# Side-chain recognition between a minibinder and KdsC

The target is the bacterial 3-deoxy-D-manno-octulosonate 8-phosphate phosphatase KdsC.

Target sequence: MEDLEAKIRRIKMLLLDVDGVMTDGGIILGPGKIEMKRFNTLDGMGITLARAAGLRVGILTGRRSEAVRKRAKELKIDEVQEGSNHKEKGYQQILKKYGLKDEEIAYVGDDVFDIPILKRAGFAVCVASGAEDAKKVSHYVTKKKGGDGAVREVVEMFLEKMGKKEAVLTSIFNSLKEGEK

Starting binder sequence: SPNDKFSEPELYFLYDFLARLLNESEQAELRREFAEVRGAGASNDESVMWLKDVWFRIKKQRAQ

In silico complex, binder last:
Amino acid sequence: MEDLEAKIRRIKMLLLDVDGVMTDGGIILGPGKIEMKRFNTLDGMGITLARAAGLRVGILTGRRSEAVRKRAKELKIDEVQEGSNHKEKGYQQILKKYGLKDEEIAYVGDDVFDIPILKRAGFAVCVASGAEDAKKVSHYVTKKKGGDGAVREVVEMFLEKMGKKEAVLTSIFNSLKEGEK
Amino acid sequence: SPNDKFSEPELYFLYDFLARLLNESEQAELRREFAEVRGAGASNDESVMWLKDVWFRIKKQRAQ
Repeated sequence: MEDLEAKIRRIKMLLLDVDGVMTDGGIILGPGKIEMKRFNTLDGMGITLARAAGLRVGILTGRRSEAVRKRAKELKIDEVQEGSNHKEKGYQQILKKYGLKDEEIAYVGDDVFDIPILKRAGFAVCVASGAEDAKKVSHYVTKKKGGDGAVREVVEMFLEKMGKKEAVLTSIFNSLKEGEK
Repeated sequence: SPNDKFSEPELYFLYDFLARLLNESEQAELRREFAEVRGAGASNDESVMWLKDVWFRIKKQRAQ
């Protein structure tokens, strides 16, 4: 079995499930079509770090959600594929659009709908709170739960294994001008 | 402050990220100076800019 560092060094895109990964899986429903999700700021900074490292970031989710589109816009996420629990179609569209191979994708999932993608991804991750069947097909299981910093954990591990911590910190500080974040 | 662009968790993330890149002597100096900067009332944004200055100073010293 190839070691994790070698797999991580090939990654060009971090591809994320939302419900149960970027959130704890909670969905709050209100009148009409109101639907709310709670995202974690640790993961927001994690995604910023991934982008500063030169990784593309994408979302692959079965559920359509205005909350997800707003969060993706805030974080400048490159790609959002939503609306089908048959995630393989969206996954294939992403590979074609960005000219990527399975081995260049890191995928973070939590449940049985993620398994077809987890089995294909170059680096498959299941969050600590995820289903056992998803964990069994993953290369790495996070220590943190979905919605509780699991995405941040994955990114920090990637920066360590890629040897990009200094370059990323320099890039973030170089982007800081008075009045910019 | 509620007008800062950086939250306190974001500030401490950048602090810890920087600290992990430092040797023991550099870490000790960072810890002491950061306590002085925060104790003097620096905002989160001011503290982040100070961390930027620290990082570039260390990089310059290491290049010599």

All structures and outcomes here are computed, with each comparison settled by scoring a predicted interface rather than by experiment.

## The contact faces of helices 1 and 3

The first candidate, F17L/F56P, is far inferior by the score to the starting design, which serves as the reference. In the reference, binder F17 on helix 1 rests against target L159, K165 and L169, while F56 on helix 3 covers target T170 and F173. The candidate cannot be placed reliably on the target. Leucine offers less surface than phenylalanine and proline interrupts helical hydrogen bonding, so either replacement could be responsible.

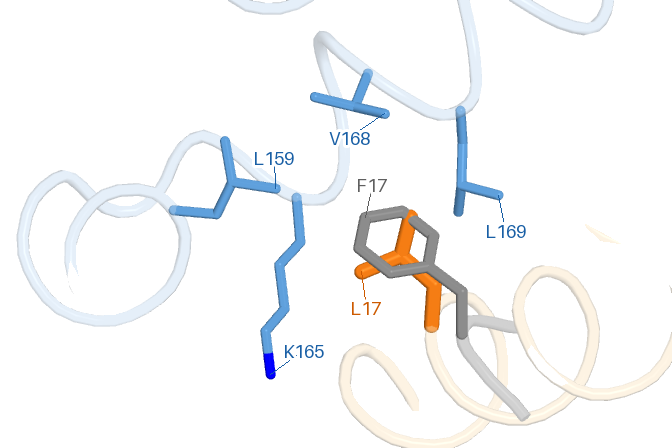
F17L beside target L159, K165, V168 and L169, with the old side chain gray, the new one orange and target residues blue. Only one of the repeated predictions is pictured each time, with dashes for its possible hydrogen bonds; the text goes by what most predictions agree on, which may be fewer bonds.

With V48L/F56L, the modelled interface deteriorates. Binder V48 only grazes target F173 and L176, whereas L48 settles against L176, and binder L14 gains contact with target I172. L56, however, loses the ring's hold on target T170 and F173, which may outweigh both gains.

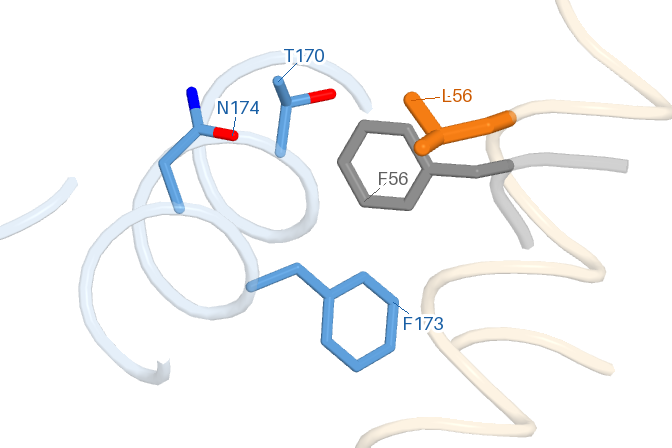
F56L with target T170, F173 and N174.

L21H/K52L comes out far behind in the prediction. Binder L21 normally lies against target K165 and E166, and binder K52 leans on target F173 while hydrogen-bonding to the backbone of F173 and L176. Leucine's side chain cannot make those bonds, and histidine adds polarity at a packing position. With no dependable bound arrangement, both explanations remain inferences.

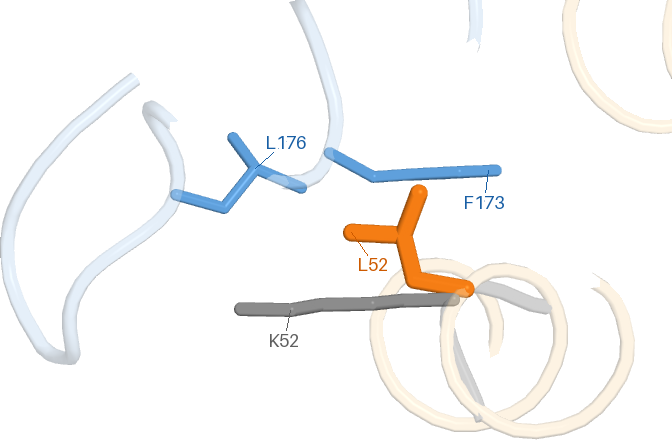
K52L, laid onto the reference pose, near target F173 and L176.

F13V/L14S is predicted to diminish binding sharply. In the reference, binder F13 reaches target M45, L49 and R152, and binder L14 just brushes target L169. The candidate's position is uncertain, but both valine and serine favor helices less than the residues they replace, so helix 1 itself may suffer.

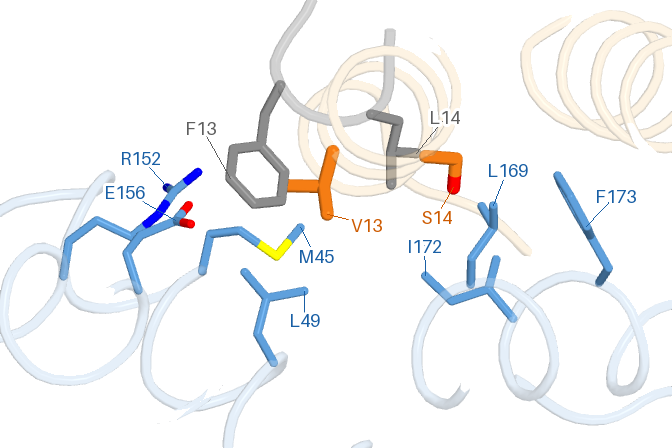
F13V/L14S among target residues including M45, L49, R152 and L169.

For K5V/K52P, the prediction is severely damaging, and no convincing complex emerges. Binder K5, in the N-terminal loop, has only glancing contact with target E180 and K181 to lose. Proline at 52 is the likelier cause, since it removes the side chain that bonds to the target backbone and may distort helix 3.

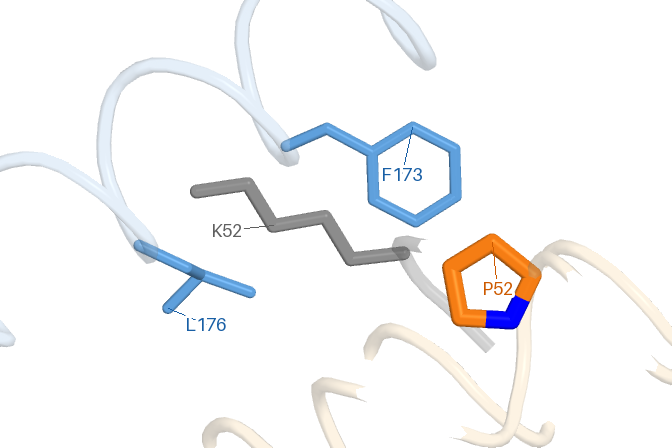
K52P opposite target F173 and L176.

The candidate F17P/L18A is greatly inferior by the score and has no trustworthy placement. Binder F17 and L18 both meet target L169 in the reference, so the replacements strip hydrophobic surface from a shared patch, while proline probably also bends helix 1.

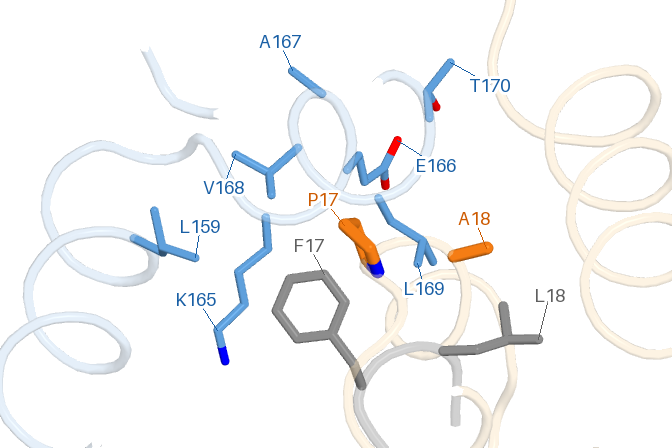
F17P/L18A, superimposed on the reference pose, with target L159 and the stretch from K165 to T170.

## The N-terminal loop and the length of helix 1

K5P/F6Y is predicted to be tolerated, scoring about level with the starting design, which remains the reference. Binder P5 makes a backbone hydrogen bond to target K181, and Y6 keeps the phenylalanine's contact with target L176 while adding K181. Meanwhile binder E10 leaves target M45, so gains and losses may cancel.

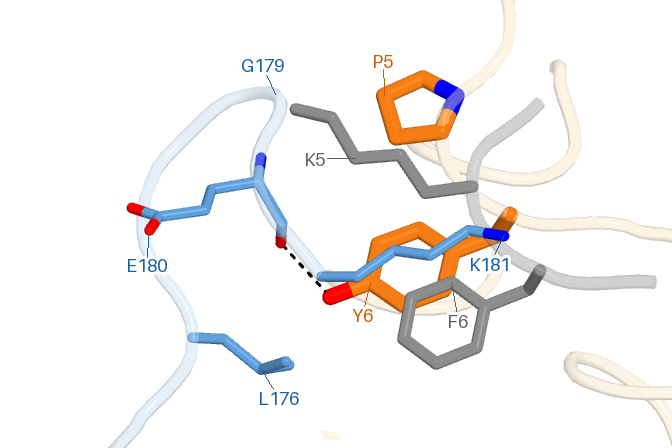
K5P/F6Y alongside target L176, G179, E180 and K181.

Under F6Y/L21Y, the modelled interface deteriorates drastically, leaving no well-defined complex. Because Y6 is tolerated in the preceding candidate, suspicion falls on Y21. Its bulky ring may not fit where leucine lies against target K165 and E166.

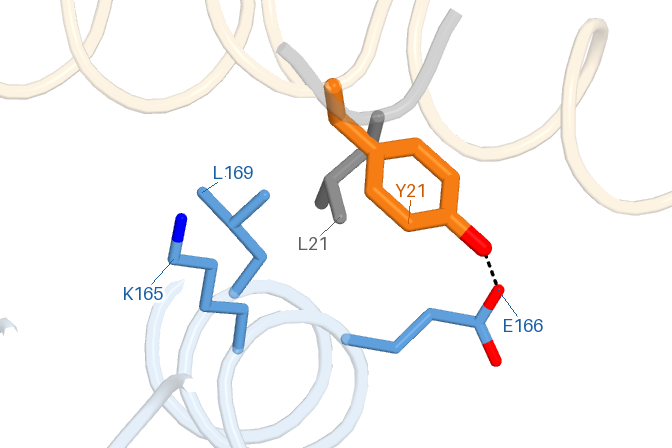
L21Y next to target K165, E166 and L169.

F13A/R20K comes out ahead in the prediction and becomes the reference. Binder A13 gives up the ring's packing against target L49 and R152, but keeps M45, reaches L42 and forms a backbone hydrogen bond to R152. Binder R20 sits near the like-charged target K165; K20 instead forms a salt bridge with target E156, although the positive R152 is close.

Elsewhere, binder P9 meets target T41 and binder L14 meets target M45 and F173, while binder E10 loses M45. These shifts suggest that a small, helix-favoring alanine lets helix 1 reseat in a way that branched valine may not. The new salt bridge could matter as much, since neither replacement is tested alone.

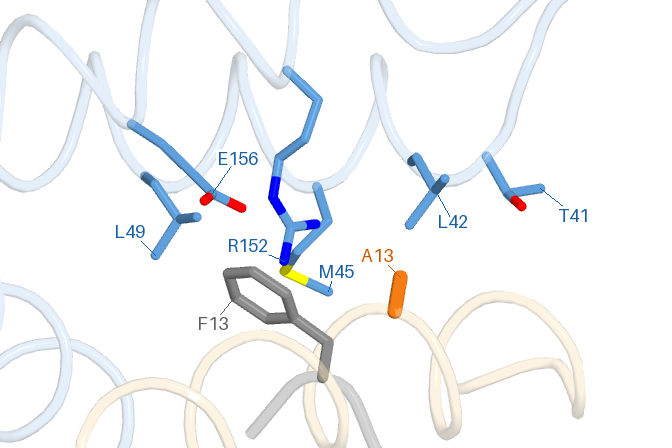
F13A with target T41, L42, M45, L49, R152 and E156.

K5L/K59L is predicted to boost binding, and both replacements are carried forward. Binder K5 has no stable partner in the current reference, whereas L5 lies along target G179, E180 and K181 and makes a backbone hydrogen bond to K181. On helix 3, L59 forfeits the lysine's hydrogen bond to target T170 and only skims E166 and T170. The contacts point to the loop as the source of the gain, perhaps because an uncharged side chain sits more comfortably beside the target lysine.

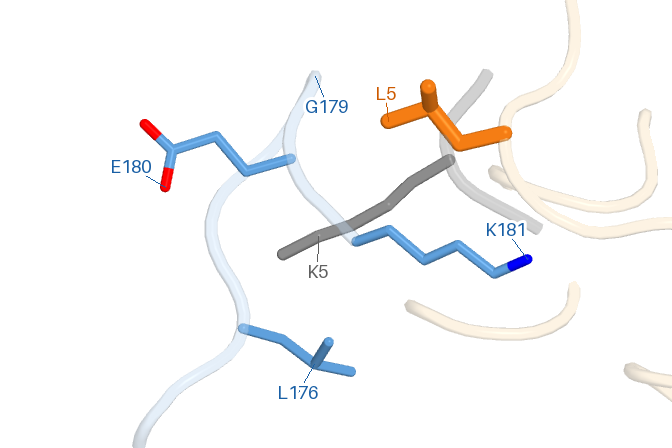
K5L beside target L176, G179, E180 and K181.

L5Y/L18A falls far behind this reference in the prediction. Binder Y5 retains packing against target K181 but loses G179, E180 and the backbone hydrogen bond. Binder L18 spans target L169 and F173, while A18 scarcely reaches L169. Both sites lose contact, so both plausibly contribute.

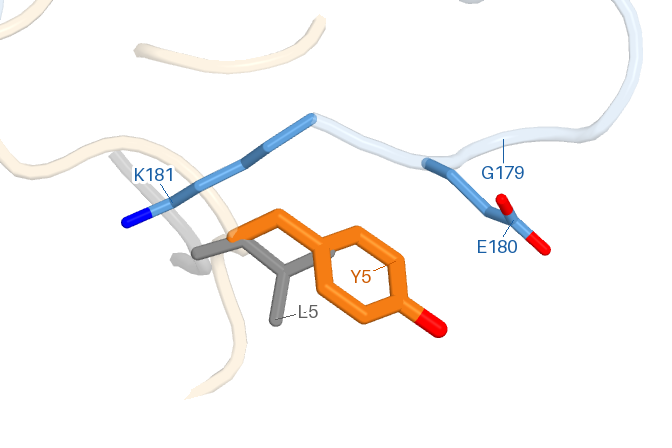
L5Y near target G179, E180 and K181.

## The target surface from R152 to L176

D16N/L21K is predicted to be highly damaging. In the reference, binder D16 forms a salt bridge with target R152 despite the nearby negative E156, and binder L21 contacts target K165, E166 and L169. No reliable complex is obtained. Asparagine would remove the salt bridge along with the repulsion, and lysine would bring a positive charge into a packing site beside target K165.

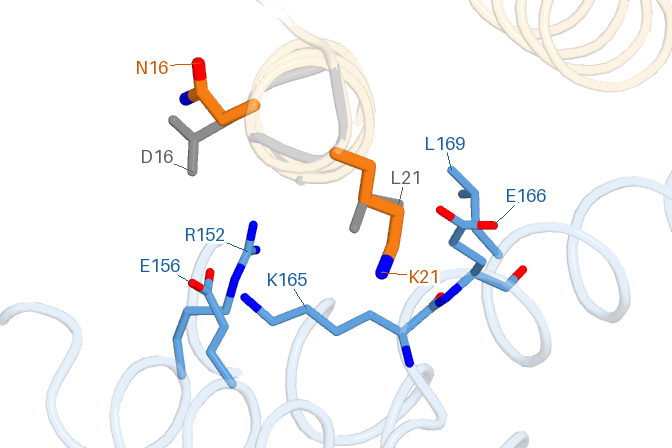
D16N/L21K, overlaid on the reference pose, with target R152, E156, K165, E166 and L169.

With L14V/F17Y, the modelled interface improves, and this candidate becomes the reference. Binder V14 preserves the leucine's contacts with target M45 and F173. Y17 keeps the phenylalanine's target neighbors, L49, R152, E156, L159, K165 and L169, and adds a hydrogen bond to the backbone of K165. Tyrosine thus seems to supply a polar anchor without sacrificing aromatic packing, though its effect is not isolated. Binder P9 also gains a backbone hydrogen bond to target T41, while binder L51 loses touch with target F173.

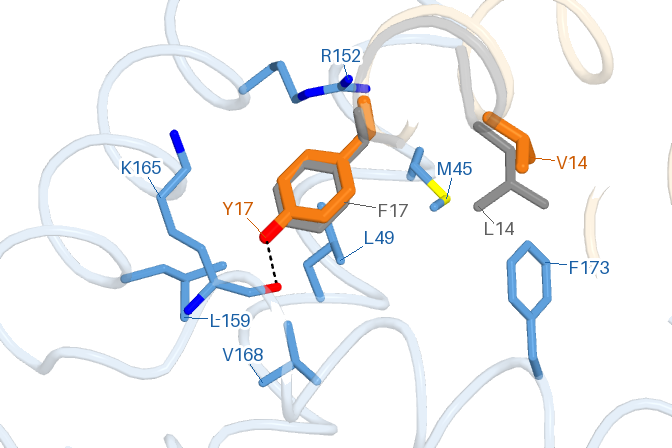
L14V/F17Y among target residues including M45, L49, L159, K165 and F173.

By the score, L5K/Y17F is markedly inferior. Binder K5 keeps target G179 and K181, including the backbone bond, but loses E180. F17 packs against the same residues as tyrosine yet lacks the bond to target K165, and the bond from binder P9 to target T41 also disappears. The large drop is consistent with a useful hydroxyl at 17, although the charge restored at 5 may share the blame.

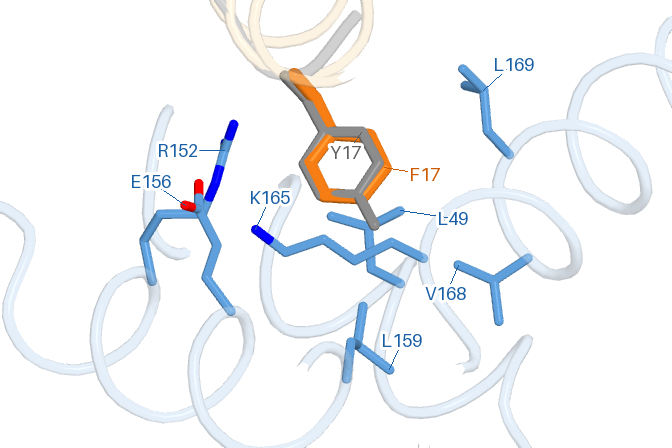
Y17F with target L49, R152, E156, L159, K165, V168 and L169.

L21D/K52S is predicted to diminish binding greatly, and the binder finds no assured position. Aspartate would exchange hydrophobic packing for a negative charge near target E166, while serine is probably too short to reach the target backbone at F173 and L176.

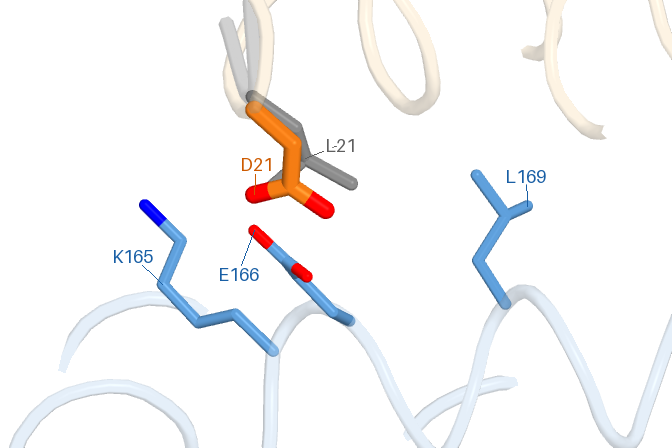
L21D, placed on the reference pose, beside target K165, E166 and L169.

## The interface as a whole

The best design carries K5L/F13A/L14V/F17Y/R20K/K59L. It is far superior to the starting design by the score, and its interface is predicted with confidence.

Final binder sequence: SPNDLFSEPELYAVYDYLAKLLNESEQAELRREFAEVRGAGASNDESVMWLKDVWFRILKQRAQ

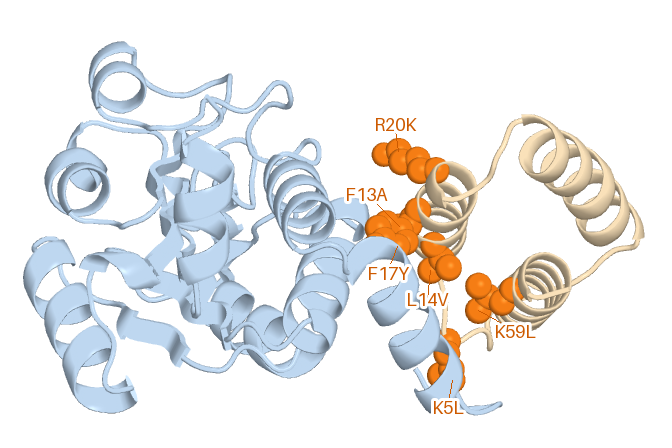
The whole final complex, with the target pale blue, the binder pale orange and side chains that differ from the start as orange spheres.

The predictions favor a largely hydrophobic face on binder helix 1: a small residue at 13, an aliphatic one at 14, an aromatic ring at 17, preferably tyrosine, and leucines at 18 and 21 over target L169. Alongside this face, binder D16 and K20 pair with target R152 and E156. In the loop, leucine at 5 and an aromatic residue at 6 suit the target's C-terminal tail.

On helix 3, the favored design keeps K52 for its bonds to the target backbone and F56 against target T170 and F173. Binder W55, which covers target E166, L169 and F173, and binder R62, which pairs with E166, also contribute contacts, although neither is varied.

The predictions disfavor candidates with proline at 17, 52 or 56, polar, charged or bulky residues at 21, and smaller side chains at 17, 18, 52 or 56. Because every replacement comes paired with another, these preferences for individual positions are inferred.